# Nanobody design against a YdhR family protein from Cyanophyceae

Target sequence: MIAVLVQFKLPASMTREHVKELFADIAFMFFDIPGLIRKYFLLAEDTDTVGGVYLWRSRQDAERYYTENFRLSIREQFGSEPFIIYFESPVVVDNMTGEAIAIS

Starting nanobody (both chains are numbered sequentially): QVQLVESGGGLVQAGGSLRLSCAASGRTPDIIIVGWFRQAPGKERDIVAAISRFEDNTYYADSVKGRFTISRDNAKNTVYLQMNSLKPEDTAVYYCNAREYIIRSGERSDSWGQGTQVTVSS

Computed backbone of the complex, before any changes:
């Protein structure tokens, strides 16, 4: 599996509560994205940093998602360049299901 | 204050195709999500597909995946629903919805079109 961290800055015109409402309203758009296992929508507790952590089935699924259009959408809506970091995730432990998932 | 006009509905034989249009007019810069919904007689209004500017995403209901495609033309402020391989169970009134955020206030609102009839004969 591949984990991806995306970070960008919240513009001064947006409040944290505004962003929470936006995230709640768009969450359904993330159902059934090919290869997406899980996404956390994130707001930093003490800064204007926002973003997400995504768990993908494969690197190919992640690379199809984080395109130039993805970056453009963040620049247009939030006014900042997203920072995107890929991590290999060889093991995932999920205590809600009681599973440990290892990918060879 | 966004006004939505659906068009492209009509009568088509099973296996046929139609393209619906949702043209937005008035103040449109705050529209974040545009969706197509449908309501058959005696049933509730259900989501069909949606398109979002946030992360450039699309969503499809299971019943239409692989047959319907939502797309956006920003120059025309229009969202399209291409409907292929139509089935009699796709017969419904199709509604366009726009969810707007007013960035400064955090207020949100929904705008709905009047609907366009799609009838698929067997």
């Amino acid at each position: 599996m591949i984990a991806v961290l995306v970070q960008f800055k919240l513009p001064a015109s947006m409040t944290r509560e505004h962003v929470k409402e936006l995230f709640a309203d768009i969450a359904f758009m993330f159902f059934d994205i090919p290869g997406l296992i899980r996404k956390y929508f994130l707001l930093a507790e003490d800064t204007d940093t926002v973003g997400g952590v995504y768990l993908w089935r494969s690197r190919q699924d992640a690379e199809r998602y984080y395109t130039e259009n993805f970056r453009l959408s963040i620049r247009e809506q939030f006014g900042s360049e997203p920072f995107i970091i890929y991590f290999e995730s060889p093991v995932v432990v999920d205590n809600m299901t009681g599973e440990a998932i290892a990918i060879s | 204050q966004v006004q939505l006009v659906e068009s492209g509905g009509g009568l088509v034989q099973a296996g046929g195709s139609l393209r619906l249009s949702c043209a937005a007019s008035g103040r449109t810069p705050d529209i974040i999500i545009v969706g197509w919904f449908r309501q058959a007689p005696g049933k509730e209004r259900d989501i069909v597909a949606a398109i979002s500017r946030f992360e450039d995403n699309t969503y499809y209901a299971d019943s239409v995946k692989g047959r319907f495609t939502i797309s956006r033309d920003n120059a025309k402020n229009t969202v399209y629903l291409q409907m292929n391989s139509l089935k009699p169970e796709d017969t419904a009134v199709y509604y366009c919805n726009a969810r707007e955020y007013i960035i400064r206030s955090g207020e949100r609102s929904d705008s709905w079109g009047q609907g366009t009839q799609v009838t698929v004969s067997s």

All structures and effects described here are model predictions, and none has been checked by experiment.

## CDR2 and CDR3 against the target's helices

The first variant, N57H with Y101W and S105T, is predicted to be deleterious. In CDR2, His57 keeps the asparagine's hydrogen bond to target Tyr65 and trades target Met29 for Phe30 and Ile33. In CDR3, Trp101 reaches target His18 and Glu21 but loses the tyrosine's hydrogen bond to Asp25, a possible cost. Thr105 only grazes the target.

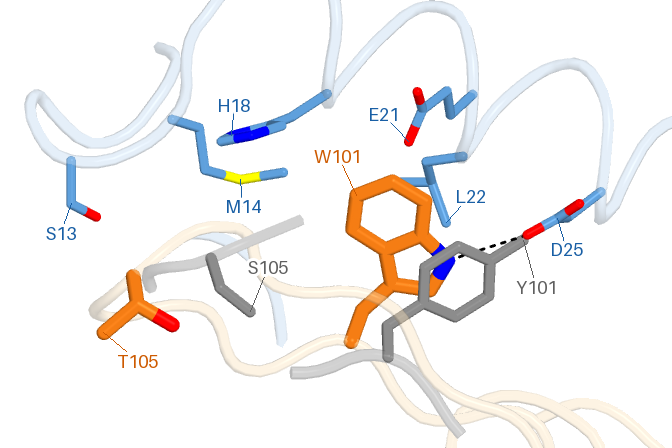
Y101W and S105T near target Ser13, His18, Glu21, Leu22 and Asp25, with old side chains gray, new ones orange and target residues blue. The close-ups each come from a single predicted structure, whose polar contacts are dashed; a bond that most other predictions lack is treated as absent in the text.

Combining R53S with N57H and Y101W is predicted to be neutral. Ser53 gains a backbone hydrogen bond to target Gln77, which the arginine only brushed, and His57 now keeps target Met29. Trp101 again lacks the bond to target Asp25, so gains and losses may cancel.

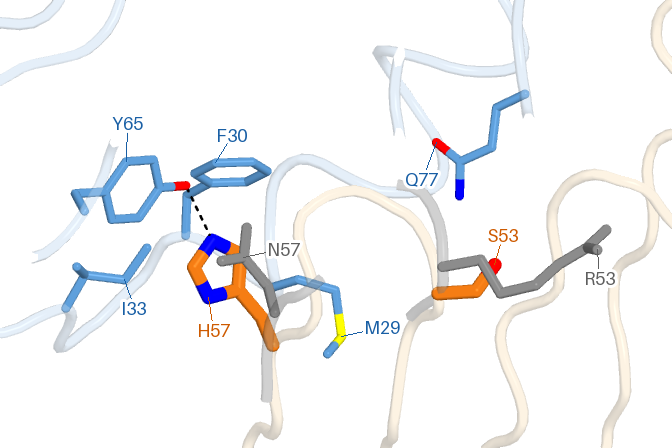
N57H and R53S with target Met29, Phe30, Ile33, Tyr65 and Gln77.

With E55I, D56N and N57L in CDR2, the modelled interaction gets weaker. Ile55 gives up the glutamate's salt bridge to target Lys39 and hydrogen bonds to target Tyr54 and Tyr65, and packs only against Asn69. Leu57 cannot hydrogen-bond to target Tyr65, and Asn56 makes no lasting contact. Losing hold of that tyrosine from both positions may be the cost.

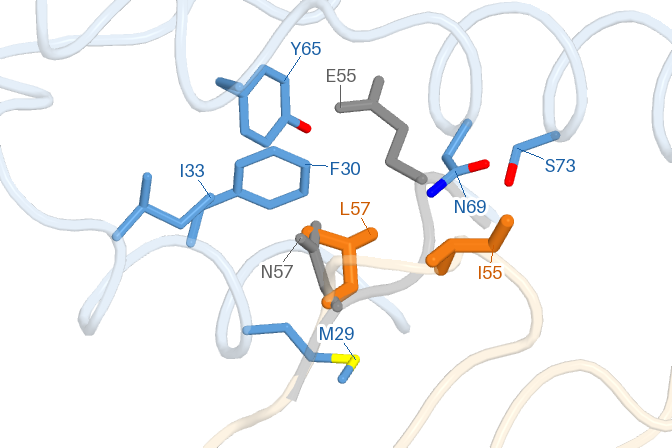
E55I and N57L near target Met29, Phe30, Tyr65 and Asn69, with the old binder laid onto the new pose.

The variant carrying F54I, E55D and Y101W is predicted to bind much more weakly. Ile54 loses the ring's contacts with target Phe23 and Phe30, and the shorter Asp55 loses the salt bridge to target Lys39. Trp101 does bond to target Asp25 here, which points to CDR2 as the likelier cause.

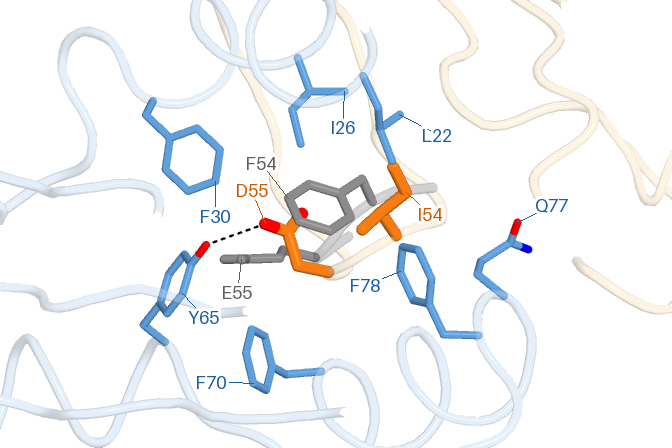
F54I and E55D with target Ile26, Phe30, Tyr65, Phe70 and Phe78.

For R53S, R99L and S105T, predicted affinity increases. Ser53 again bonds through the backbone to target Gln77, and CDR3's Leu99 rests against target Asp25, which the arginine hardly reached. Thr105 stays peripheral, but nearby Ile103 gains target Pro11 and a backbone hydrogen bond to Ser13. The credit cannot be divided, and all three mutations are carried forward as the incumbent, the best design so far.

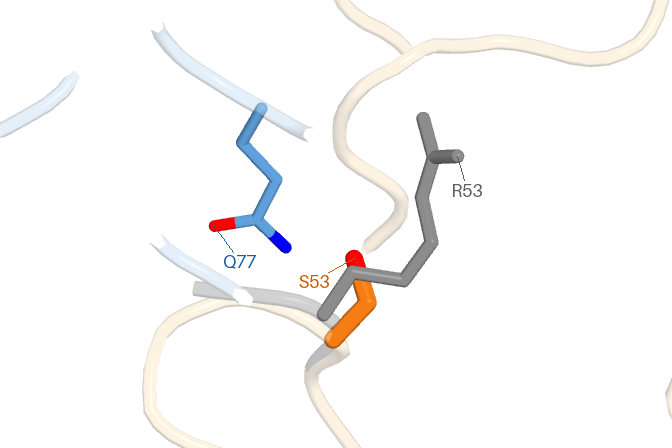
R53S beside target Gln77.

Adding E55L, N57H and Y101W is predicted to be beneficial. Leu55 exchanges the glutamate's polar bonds for packing against target Tyr65, Asn69 and Phe70. His57 keeps the hydrogen bond to target Tyr65 and adds packing on Phe30 and Ile33. Trp101 spreads over target Met14, His18, Glu21 and Leu22 while bonding to Asp25. Broader packing with these hydrogen bonds intact may explain the gain, although the last two mutations brought none in earlier combinations. This variant becomes the incumbent.

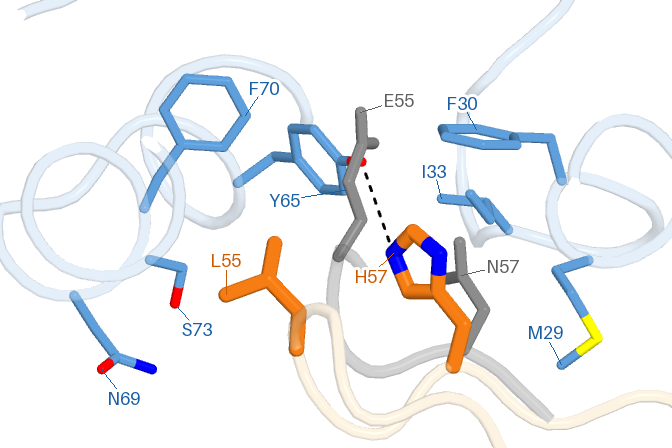
E55L and N57H near target Met29, Phe30, Tyr65, Asn69 and Phe70, with the old binder laid onto the new pose.

## CDR1 and the surface around target Phe78

The predicted effect of I31T, Y59F and G106N is negative. Phe59 matches the tyrosine's packing on target Phe28, Met29 and Phe31, and Asn106 settles against target Met14 and His18. The clearer loss is in CDR1, where the smaller, polar Thr31 leaves target Leu22 and Phe78. The binder's Phe54 also loses Phe78, and Ser53 its backbone bond to Gln77.

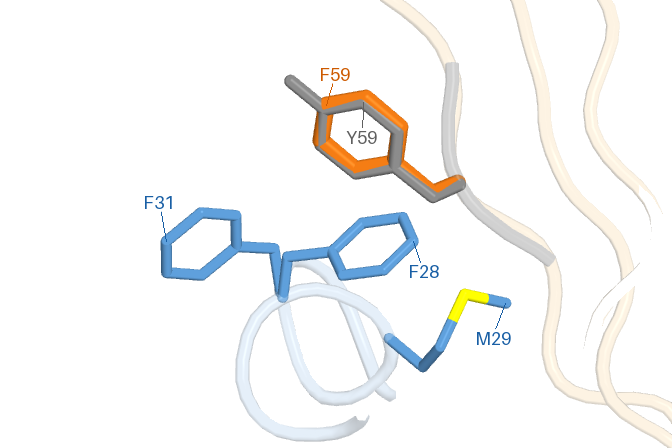
Y59F with target Phe28, Met29 and Phe31.

F54I, L55D and G106A together decrease predicted affinity. Phe54 lay against target Phe70, Ser73, Ile74, Gln77 and Phe78, whereas Ile54 only skims the edge of that patch. Asp55 abandons the leucine's aromatic neighbours, and His57 loses its bond to target Tyr65. New packing by Ala106 on target Ser13, Met14 and His18 apparently cannot compensate.

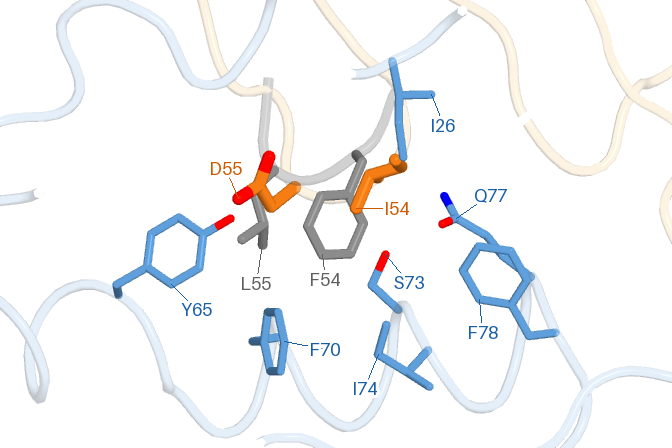
F54I and L55D near target Tyr65, Phe70, Ser73, Ile74, Gln77 and Phe78.

## Loop positions beside the interface

E100R in CDR3 is predicted to be neutral. Neither side chain holds a contact with the target, which probably explains why reversing the charge matters little. The binder's Ile31 and Phe54 lose target Phe78 here without evident cost, so that contact alone may not be decisive.

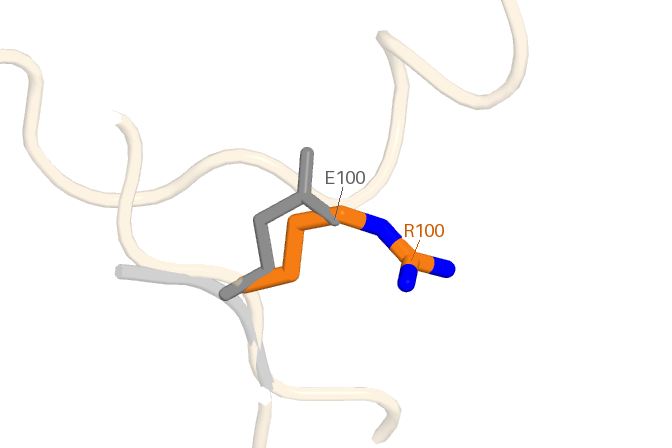
E100R, with no target residue close enough to draw.

V34M in CDR1 leaves predicted affinity essentially unchanged. Like the valine, the longer methionine has no steady partner on the target. The incumbent stands.

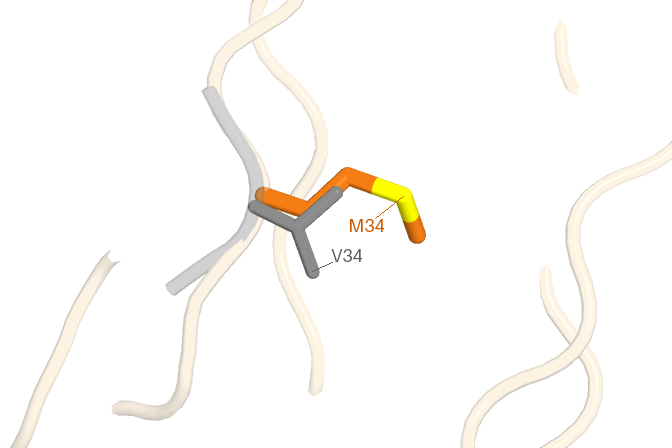
V34M, with no target residue within drawing range.

## The aromatic face and the acidic rim

With S53T, Y59P and R108F, the modelled interaction gets much weaker. The pose shifts, Thr53 loses the serine's hydrogen bonds to target Gln77, and Pro59 no longer reaches target Phe31. Proline may also strain the backbone. In CDR3, Phe108 packs on target His18 and Glu21 but cannot replace the arginine's salt bridges to Glu21 and Asp25. Any of these could contribute.

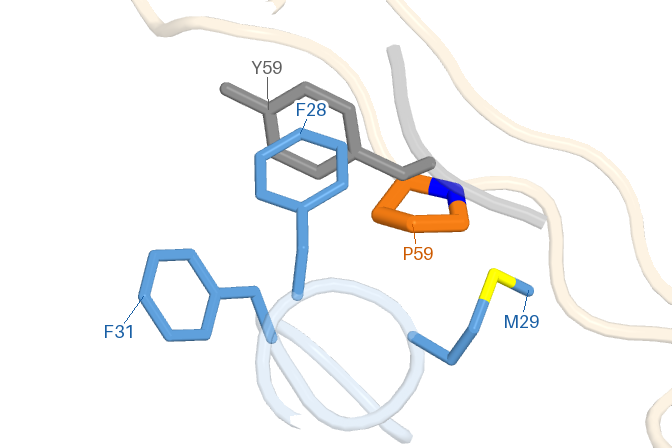
Y59P beside target Phe28, Met29 and Phe31.

D30G, F54I and L55D are predicted to be strongly deleterious. Ile54 retains only a backbone hydrogen bond to target Ser73, and Asp55 again loses target Tyr65 and Phe70. Gly30 removes just a glancing CDR1 contact with target Glu76 and Gln77, though it may loosen the loop. The repeated loss of CDR2 packing is the most plausible cause.

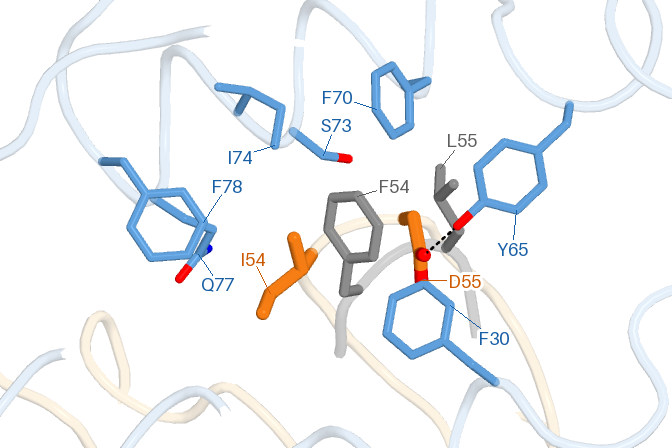
F54I and L55D with target Phe30, Tyr65, Phe70, Ser73 and Phe78.

Predicted affinity decreases sharply with L55E, Y59W and I103W. Glu55 recovers its original polar bonds, and Trp103 adds target His18 and a hydrogen bond to the Gln77 backbone. Trp59 bonds to the backbone of target Phe28 but loses Phe31, while the binder's Ile33 comes away from target Phe28 and Met29. The bulky rings may disturb the fit, but the contacts do not fully explain so large a drop.

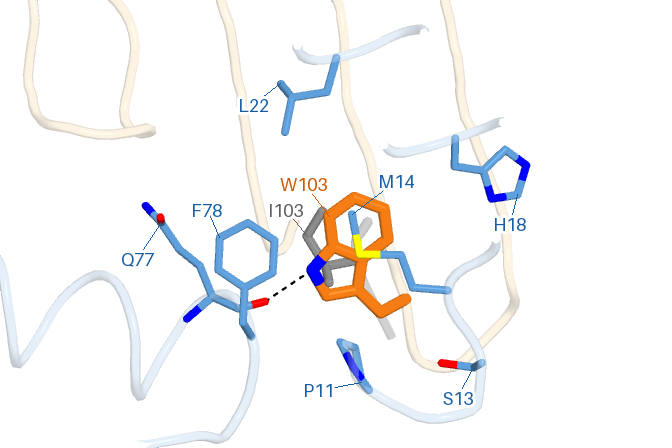
I103W near target Pro11, Ser13, Met14, His18 and Gln77.

For I31V, L55F and R108S, the predicted effect is strongly negative. Val31 falls short of target Leu22 and Phe78, and Ser108 forfeits the salt bridges to target Glu21 and Asp25. Phe55 keeps target Tyr65 and Phe70, losing Asn69. Both variants that remove Arg108 fare poorly, suggesting that its charge matters, although neither isolates it.

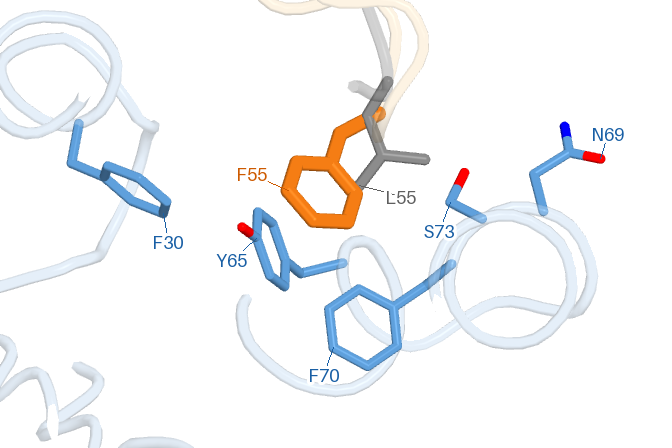
L55F with target Phe30, Tyr65, Asn69, Phe70 and Ser73.

The combination of Y59W, W101H and G106P is predicted to bind far more weakly. No reliable binding arrangement emerges, so the new contacts cannot be interpreted. In general terms, histidine offers less surface than Trp101, proline restricts CDR3, and tryptophan needs more room than Tyr59.

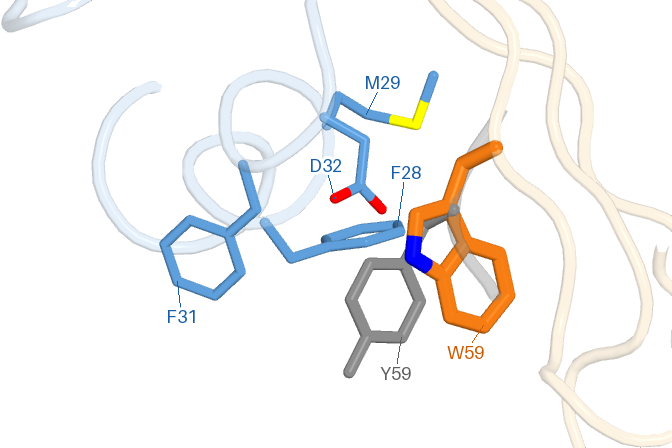
Y59W near target Phe28, Met29, Phe31 and Asp32.

## CDR2 at target Met29

S52F alone is predicted to be beneficial. The serine touched only target Met29, whereas the phenyl ring also packs against Ile26 and Phe30, probably filling hydrophobic space that was left open. The binder's Phe54 gains a backbone hydrogen bond to target Gln77, and His57 bonds to the Met29 backbone. This variant becomes the incumbent.

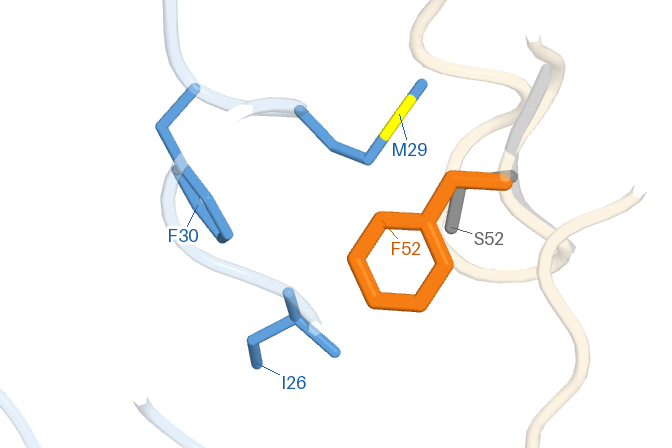
S52F with target Ile26, Met29 and Phe30.

## What the target wants

The best design overall carries S52F, R53S, E55L, N57H, R99L, Y101W and S105T. It is predicted to bind much more tightly than the starting nanobody, with a confidently modelled interface.

Final sequence: QVQLVESGGGLVQAGGSLRLSCAASGRTPDIIIVGWFRQAPGKERDIVAAIFSFLDHTYYADSVKGRFTISRDNAKNTVYLQMNSLKPEDTAVYYCNALEWIIRTGERSDSWGQGTQVTVSS

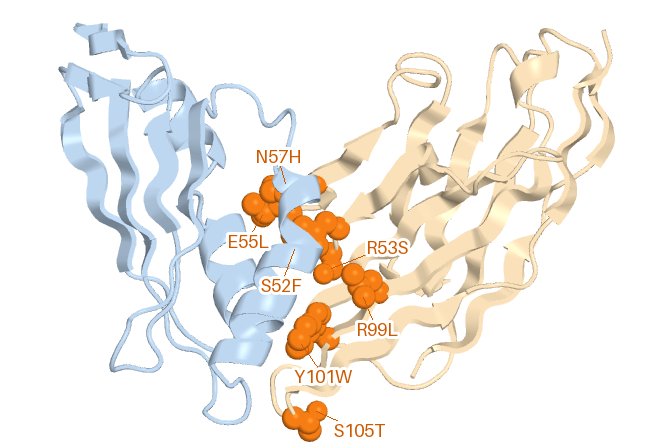
The final complex, with the target pale blue, the binder pale orange and side chains that differ from the start as orange spheres.

The predictions favor a hydrophobic CDR2 on the target's helical face. The best-supported choice is Phe52 against target Ile26, Met29 and Phe30, the only gain traced to a single mutation. Evidence from combinations favors an aromatic ring at binder position 54 near target Phe70 and Phe78, and leucine at 55 against target Tyr65 and Phe70. Binder Ile31 covers target Leu22, while binder Ile33, Ile47, Ala50 and Tyr59 gather around target Phe28.

Around this core, the models favor well-placed polar groups: Ser53 for target Gln77, His57 for target Tyr65, and Trp101 lying along the His18 helix while bonding to target Asp25. Arg108 supplies positive charge for target Glu21 and Asp25, framework Lys65 pairs with target Asp32, and Ile103 holds the target's Pro11 to Met14 loop.

The predictions argue against isoleucine at binder position 54, aspartate at 55, smaller residues at 31, proline or tryptophan at 59, and loss of the charge at 108, although each was seen only alongside other mutations. The substitutions tried at binder positions 34 and 100 offer no predicted gain.